The target is a DUF1273 domain-containing protein from Bacillota.

Target sequence: MSSCALTGHRELRRDFSEDLLEKQLEDLIENGTDTFYCGMAVGFDLVCAKILLRCKERYPLKLIACIPHPNQSERFSAYWKKEYEECVAKADERVIVSKEYTDGCMQKRNRYMVDHADFVFAYLFSETGGTAATVRYAKQKGKPIRYYGQPYMPFYN

Starting minibinder sequence: NEAAERLRAWIRFTREWVARQVEAAGGDPAKLRALFELADRFERKNPERGEALRRIIEEEIERRRRQ

Here is the predicted structure of the unmutated complex.
């Protein structure tokens, strides 16, 4: 199966478009992506998860929730905690990479996703932070990367 | 090879998905037509998966007629 690791900032800039994101995710699906690994974080991750759960009604795909520790949503706002709980409950699979919070559990989760995916789809506008670190890791592992906001381009072999 | 294994795995997963879609359609022509339109969309970008999806839909509809 062809698989994608989703990574992106918690902050969604003013020009962020869910309509564009949905179109890009549908393009990935129609080009053969059938499995999505999602870190379930506030922002980009949970917006992707909501879109993909709607897409599951129209496309054969799997959503895999990759959770750093069981209490990931403890400090989420009420809005994001509700979104998180609904998305995790509806995901096809759940992977919890640490039994409890540890320093580095978020990075461990991000690396798990990159290691198990064929490529990465990234919402990246900053050179610092967890998303930037995940993209650097993906490049080090030779994983192709596609970016939110850029047109679809076939991977060269 | 790996590409063939990936396609076979996707076919197995997709048969289960299509079975649920056809069952939920309950014979509604519009819902069944939407499944074939999905196969058309796949075919434009991924011909092997589009062809496979179409075959799976046809087989599931036929299977249910025999019941």
């Amino acid at each position: 199966m062809s698989s994608c690791a989703l990574t992106g900032h918690r902050e969604l800039r003013r020009d962020f478009s869910e309509d564009l994101l949905e179109k890009q995710l549908e393009d990935l699906i129609e080009n053969g992506t059938d499995t999505f690994y999602c870190g379930m974080a506030v922002g980009f991750d949970l917006v992707c998860a909501k879109i993909l759960l709607r897409c599951k009604e129209r496309y054969p795909l799997k959503l895999i929730a990759c959770i750093p520790h069981p209490n990931q949503s403890e400090r989420f706002s009420a809005y994001w905690k509700k979104e998180y709980e609904e998305c995790v409950a509806k995901a096809d699979e759940r992977v919890i990479v640490s039994k409890e919070y540890t320093d580095g559990c978020m990075q461990k989760r991000n690396r798990y996703m990159v290691d198990h995916a064929d490529f990465v789809f990234a919402y990246l506008f900053s050179e610092t932070g967890g998303t930037a670190a995940t993209v650097r890791y993906a490049k080090q592992k030779g994983k192709p990367i596609r970016y939110y906001g850029q047109p679809y381009m076939p991977f060269y072999n | 090879n790996e590409a063939a294994e990936r396609l076979r795995a996707w076919i197995r997963f997709t048969r289960e998905w299509v079975a649920r879609q056809v069952e939920a359609a309950g014979g509604d022509p519009a819902k069944l037509r939407a499944l074939f339109e999905l196969a058309d969309r796949f075919e434009r970008k991924n011909p092997e998966r589009g062809e496979a999806l179409r075959r799976i839909i046809e087989e599931e509809i036929e299977r249910r007629r025999r019941q």

All structures and binding changes described here come from computer predictions, not laboratory measurements.

The first design makes the substitutions R41E/F42R in the binder's second helix. Arg41 forms a salt bridge with the target's Glu30, while Phe42 rests against the target's Ile29, Glu30, Tyr59 and Pro60. The pair is predicted to be very harmful, and no reliable binding pose emerges. Glutamate would face a like charge, and arginine would bring a charge onto a largely nonpolar patch, so either could be responsible. The starting binder remains the parent sequence, the best so far and the basis for comparison.

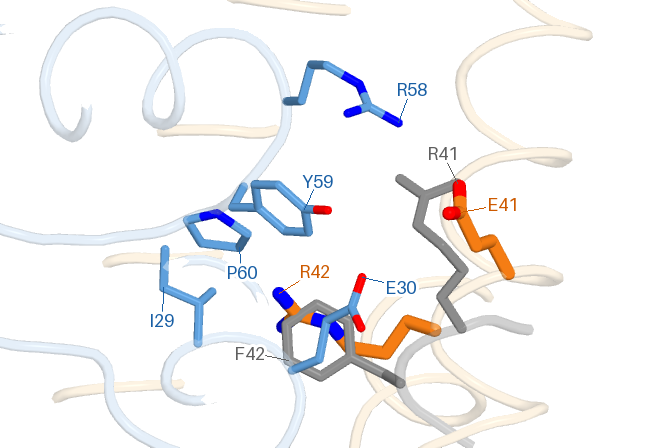
R41E/F42R near the target's Glu30, Tyr59 and Pro60, with old side chains in gray, new ones in orange and target residues in blue. In every panel, a dashed line is a polar contact in that particular model; the text counts only contacts that most of the models share.

T14I/W17Q alters the first helix. Thr14 touches the target's Pro60. Trp17 lies against the target's Arg58, Tyr59 and Pro60 and hydrogen-bonds to the backbone of Lys56 and Tyr59. The modelled interaction gets much weaker, leaving the binder's position uncertain. Glutamine can donate hydrogen bonds but lacks tryptophan's broad, flat surface, a plausible cause that cannot be separated from the change at 14.

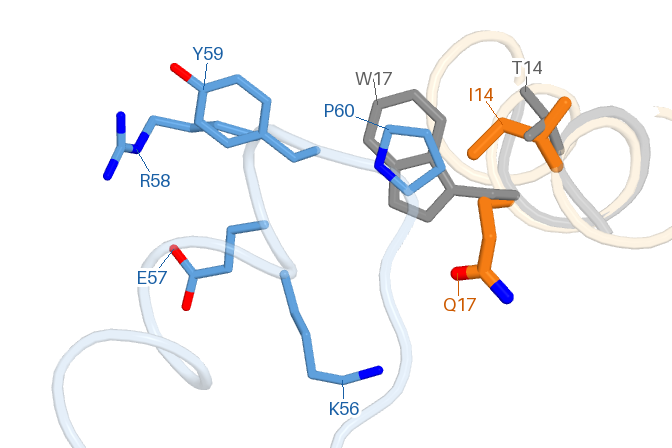
T14I/W17Q laid onto the parent's pose, beside target residues Lys56 to Pro60.

In R6N/Q21L/R41Q, the binder's Arg6 and Arg41 start out in salt bridges with the target's Asp118 and Glu30, respectively, and Gln21 only grazes the target's Glu57. This design underperforms badly in silico and has no dependable pose. Swapping both arginines for shorter, neutral amides probably costs two charge pairs at once.

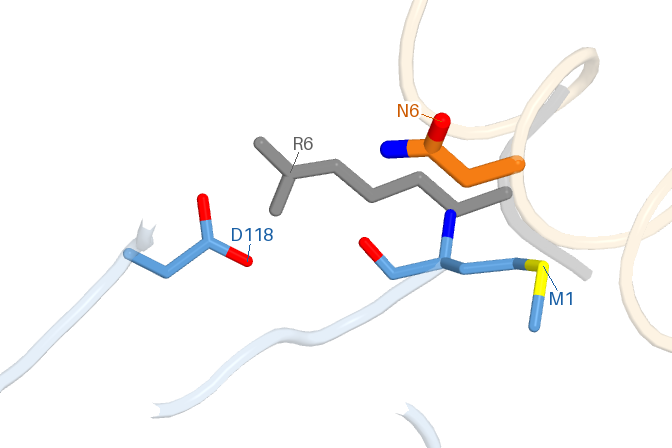
R6N laid onto the parent's pose, with the target's Met1 and Asp118.

I11L/I61L changes isoleucines in the binder's first and third helices, neither in steady contact with the target. The modelled interaction gets stronger, and this becomes the parent sequence. The leucines make no steady contact either, but other residues shift. The binder's Trp10 gains the target's Met1 and a hydrogen bond to Asp34, and Phe13 reaches the target's Asp92. The binder's Arg41 and Phe42 lose some packing around the target's Glu30. The effect seems indirect, perhaps because leucine suits a helix better than β-branched isoleucine does.

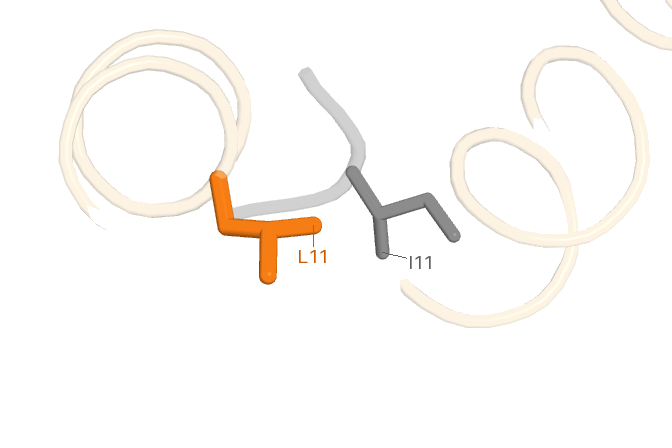
I11L, with no target residue close enough to be drawn.

Next comes Q21D/R49S. Gln21 brushes the target's Lys56 and Glu57, while Arg49, in the binder's third helix, lies on the target's Gly32 and hydrogen-bonds to the backbone of Ile29. These substitutions are predicted to be very harmful, with no trustworthy pose. Serine is probably too short to reach that backbone, and aspartate may be repelled by the target's Glu57.

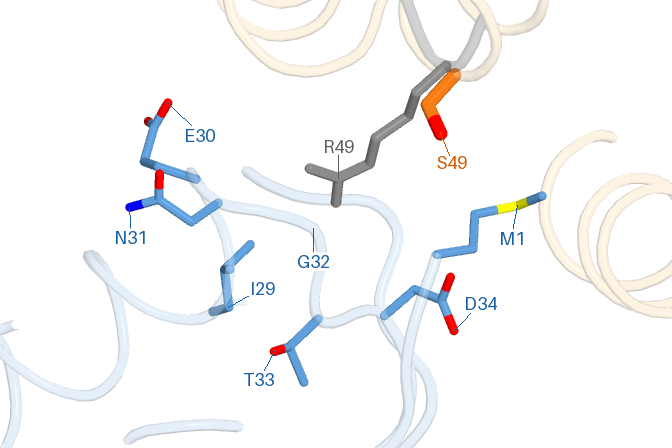
R49S laid onto the parent's pose, near the target's Ile29 and Gly32.

F13H/A39V/R49I replaces Phe13, which lies across the target's Pro60, Leu61, Lys62 and Asp92, along with Ala39, which has no steady partner, and Arg49 again. In silico it falls far below the parent sequence and cannot be placed reliably. Isoleucine's side chain cannot donate arginine's hydrogen bond, though the other two changes may also contribute.

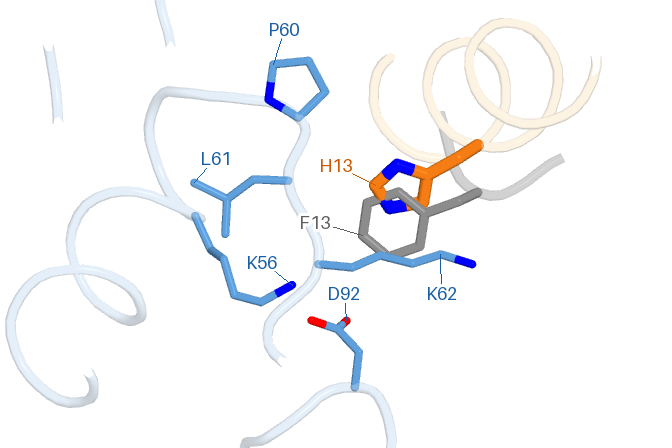
F13H with the target's Pro60, Leu61, Lys62 and Asp92.

W10F/R49I pairs the same substitution at 49 with a change to Trp10, which touches the target's Met1 and Asp34 and hydrogen-bonds to the latter. The modelled interaction weakens sharply, and no convincing pose is found. Phenylalanine lacks tryptophan's ring NH, so both positions lose a hydrogen-bond donor, which may explain the drop.

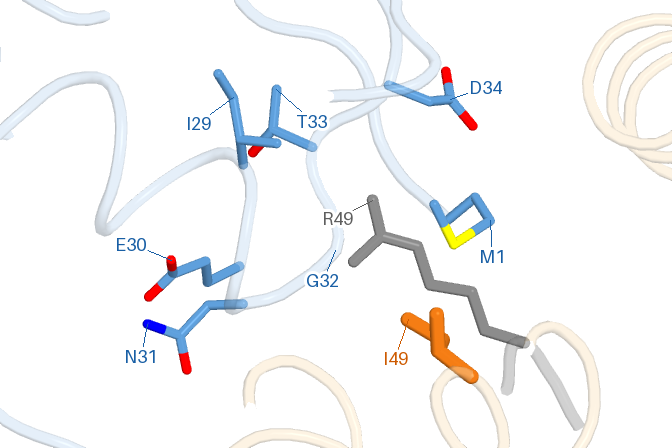
R49I beside target residues Ile29 to Asp34.

W10Y/R41N/R49Q puts polar side chains in place of Trp10, on the target's Met1 and Asp34, Arg41, paired with its Glu30, and Arg49, at its Ile29 and Gly32. The combination is predicted to be strongly harmful. Tyr10 keeps the packing but not the hydrogen bond, Asn41 has no steady contact, and Gln49 merely skims the target's Gly32. The binder's Lys45 leaves the target's Asn31 for a salt bridge with Glu30. Polarity alone apparently cannot replace the reach and charge of the arginines.

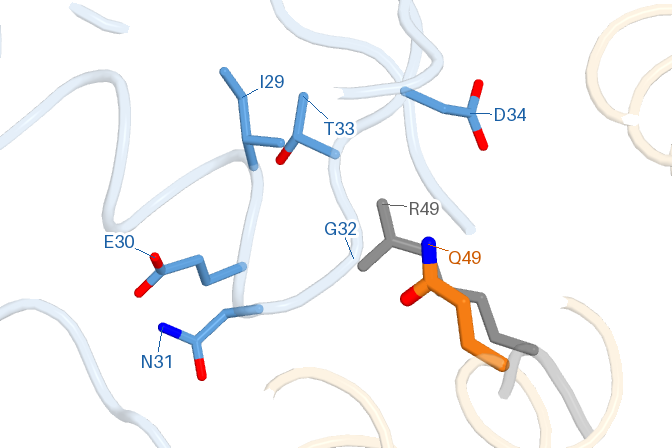
R49Q near the target's Ile29 and Gly32.

F13H/Q21R/E51K revisits Phe13, on the target's Pro60 to Lys62 and Asp92, and Gln21, at the fringe of its Lys56 and Glu57. The binder's Glu51 has no steady partner. This design outperforms the parent sequence in silico and takes its place. His13 packs against the target's Leu61 and Lys62 and hydrogen-bonds to the Leu61 backbone, although the binder's Trp10 loses its bond to the target's Asp34. Arg21 only grazes the target's Glu57, and Lys51 makes no steady contact. The new hydrogen bond or the added positive charge could be helping. Histidine is evidently acceptable here, which suggests that F13H/A39V/R49I suffered from its other substitutions.

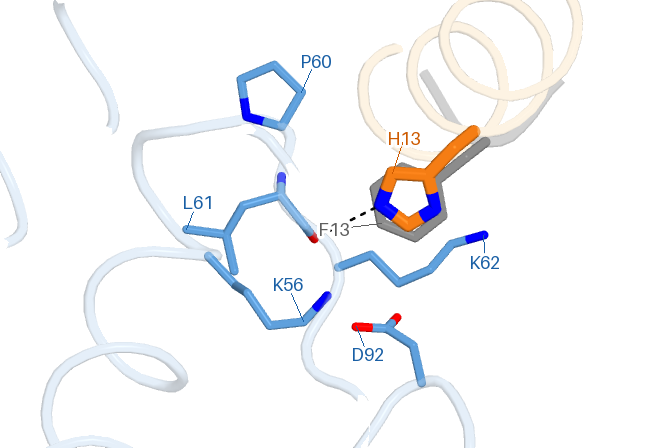
F13H beside the target's Pro60, Leu61 and Lys62.

In L38F/K45W/R49E, Leu38 starts against the target's Tyr59, and Lys45 hydrogen-bonds to its Asn31. Arg49 by now touches the target's Met1 and Gly32 and bonds to the backbone of both Ile29 and Glu30. The modelled interaction becomes far weaker, without a credible pose. Glutamate cannot donate hydrogen bonds to backbone carbonyls, and the two larger rings may crowd the interface.

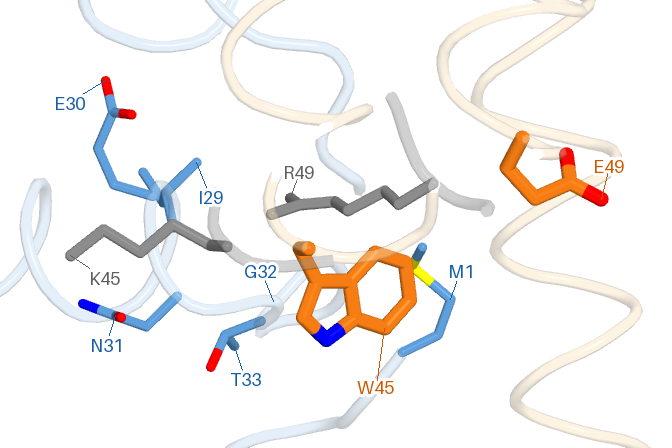
K45W/R49E laid onto the parent's pose, near target residues Ile29 to Gly32.

R6F/R49F exchanges two arginines, one paired with the target's Asp118 and one bonded to its Ile29 and Glu30 backbone. The exchange is predicted to do great harm, and the binder's placement becomes uncertain. Phenylalanine offers bulk but neither charge nor hydrogen bonds, which these polar sites seem to require.

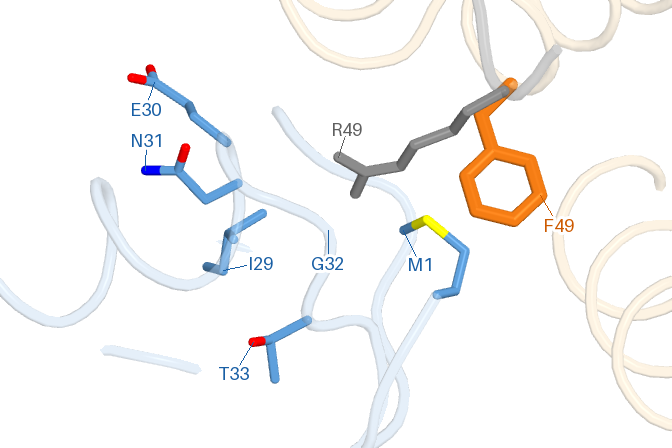
R49F with the target's Met1 and Ile29 to Thr33.

R41F/F42I/K45R reworks the second helix, where the three original residues meet the target's Glu30, its Tyr59 and Pro60, and its Asn31, respectively. The design underperforms by a wide margin in silico and adopts a different pose. Phe41 now lies on the target's Lys62, Asp92 and Glu93, Ile42 touches only its Pro60, and Arg45 bonds to its Asp92 backbone. Losing the original anchors may have let the binder move, a reminder that new contacts need not mean a better interface.

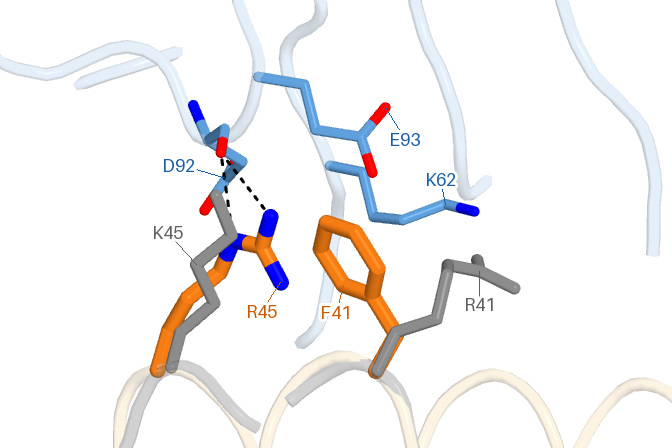
R41F/K45R near the target's Lys62, Asp92 and Glu93, with the old binder laid onto the new pose.

W10F/R21Q/R49L changes Trp10, on the target's Met1 and Asp34, Arg21, just touching its Glu57, and Arg49, bonded to its backbone. The modelled interaction is much weaker, and no pose is dependable. As with isoleucine and phenylalanine, leucine at 49 cannot supply the hydrogen bonds, but the smaller ring at 10 and the lost charge at 21 may matter too.

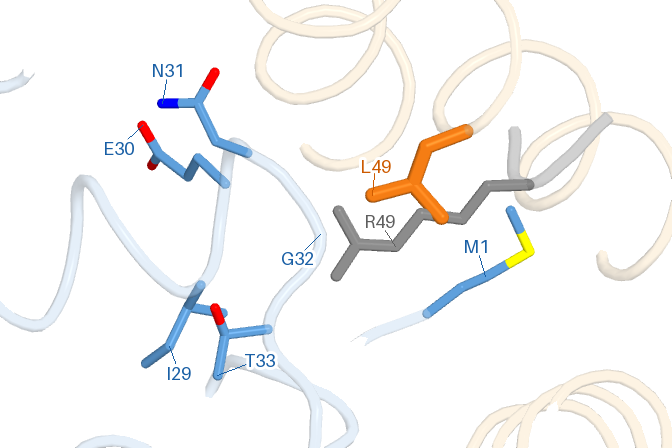
R49L near the target's Ile29, Glu30 and Gly32.

W10F/W17Y/R41H replaces both interface tryptophans, Trp10 on the target's Met1 and Asp34 and Trp17 along its Lys56 to Pro60 segment, plus the arginine paired with its Glu30. The trio is predicted to be highly harmful and yields no reliable pose. Smaller rings may not reproduce tryptophan's coverage or hydrogen-bond geometry, and histidine is short and mostly neutral beside arginine.

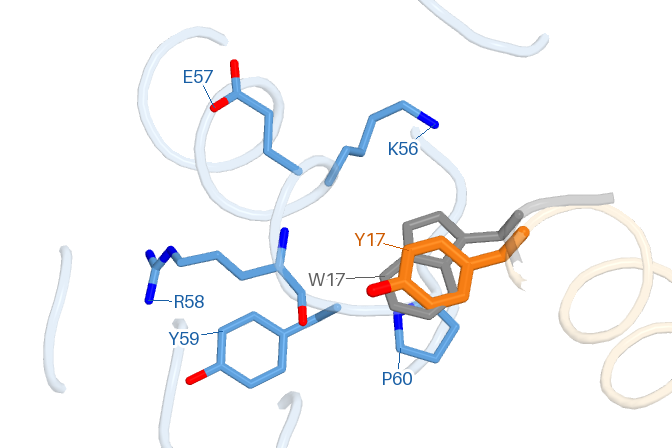
W17Y beside target residues Lys56 to Pro60.

E2R/H13M/E48A alters two binder glutamates with no steady partner, together with His13, which touches the target's Leu61 and Lys62 and bonds to the Leu61 backbone. The substitutions are predicted to be helpful and are carried into the parent sequence. Met13 packs on the target's Pro60 and Leu61, while Arg2 and Ala48 make no steady contact. The histidine's hydrogen bond is therefore dispensable. Flexible methionine may fit this nonpolar patch well, or shedding negative charge may suit the nearby target acids.

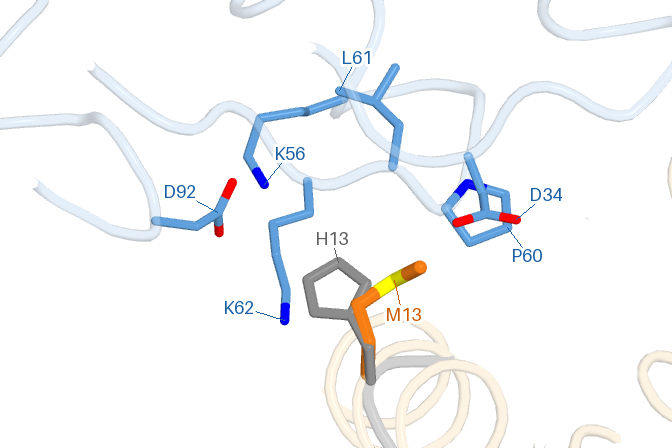
H13M with the target's Pro60, Leu61 and Lys62.

L38V/R41E/R49F affects the binder's contacts with the target's Tyr59, Glu30 side chain, and Ile29 to Gly32 backbone, respectively. The modelled interaction gets far weaker, with no settled pose. Valine shortens a nonpolar contact, glutamate reverses a favorable charge and phenylalanine removes hydrogen bonds, so any of the three could contribute.

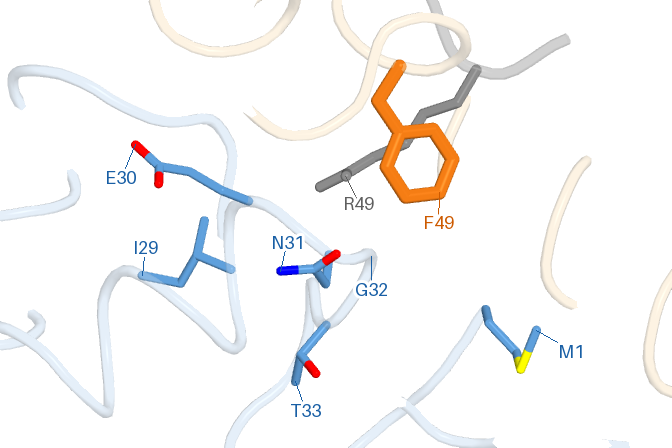
R49F beside the target's Ile29, Glu30 and Gly32.

In M13F/R41Q/K45Y, Met13 begins on the target's Pro60 and Leu61, Arg41 on its Glu30 and Lys45 on its Asn31. This design greatly underperforms in silico and lacks a convincing pose. Since earlier parent sequences accommodate Phe13, the loss of two neighboring positive charges is the likelier cause.

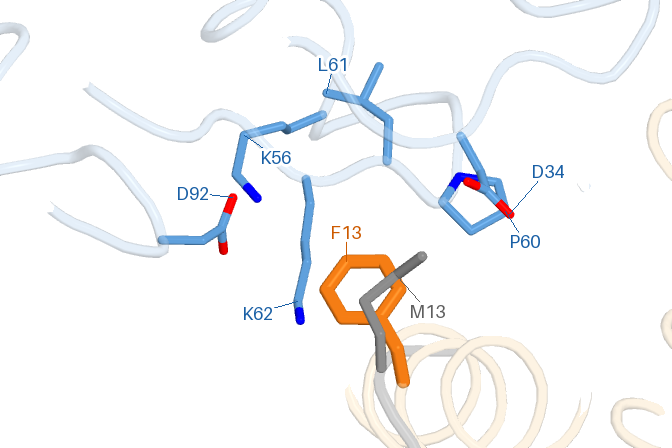
M13F near the target's Pro60, Leu61 and Lys62.

M13L/R41Q again changes the methionine on the target's Pro60 and Leu61 and the arginine paired with its Glu30. The pair is predicted to be very harmful. Leu13 touches the target's Asp34, Leu61 and Lys62 but not Pro60. Gln41 still packs against and hydrogen-bonds to the target's Glu30, and the binder's Arg2 gains a salt bridge with the target's Asp118. A neutral hydrogen bond may be a poor replacement for the charge pair at 41, although the altered packing at 13 could share the blame.

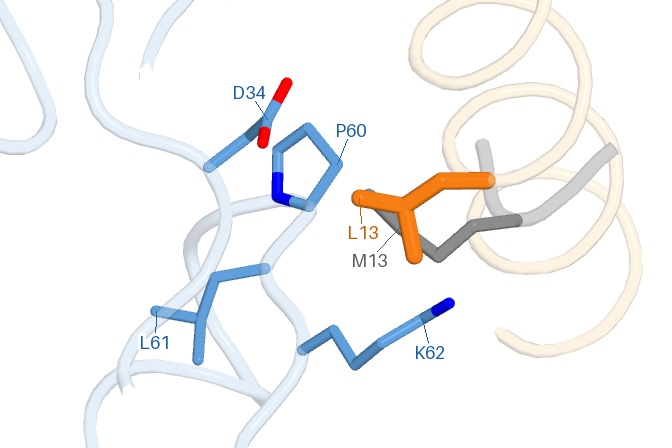
M13L with the target's Asp34, Pro60, Leu61 and Lys62.

The best design overall is the one produced by E2R/H13M/E48A. It carries E2R/I11L/F13M/Q21R/E48A/E51K/I61L relative to the starting binder, which it far outperforms in silico, and its interface is predicted with confidence.

Final sequence: NRAAERLRAWLRMTREWVARRVEAAGGDPAKLRALFELADRFERKNPARGKALRRIIEEELERRRRQ

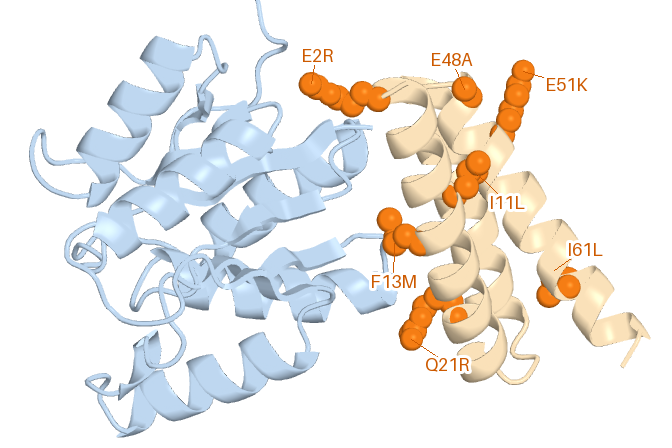
The final complex, with the target in pale blue, the binder in pale orange and side chains that differ from the start as orange spheres.

The predictions favor a binder that covers the target's Tyr59, Pro60 and Leu61 with mostly nonpolar side chains: Met13, Thr14, Trp17, Leu38 and Phe42. Trp17 also bonds to the target's backbone, while the binder's Leu7 and Trp10 cover the target's Met1, with Trp10 extending to Asp34. Around this patch they favor long, positive hydrogen-bond donors: Arg6 for the target's Asp118, Arg41 for its Glu30, Lys45 for its Asn31, and Arg49 for its Ile29 and Glu30 backbone.

They disfavor replacing either tryptophan or putting neutral or acidic residues at those positive positions. Every design that changes Arg41 or Arg49 is predicted to be much worse, though none changes either alone. The room for improvement appears to lie at binder position 13, which accepts phenylalanine, histidine or methionine, at the rim, where Arg21 ends up against the target's Glu57, and at positions outside the interface.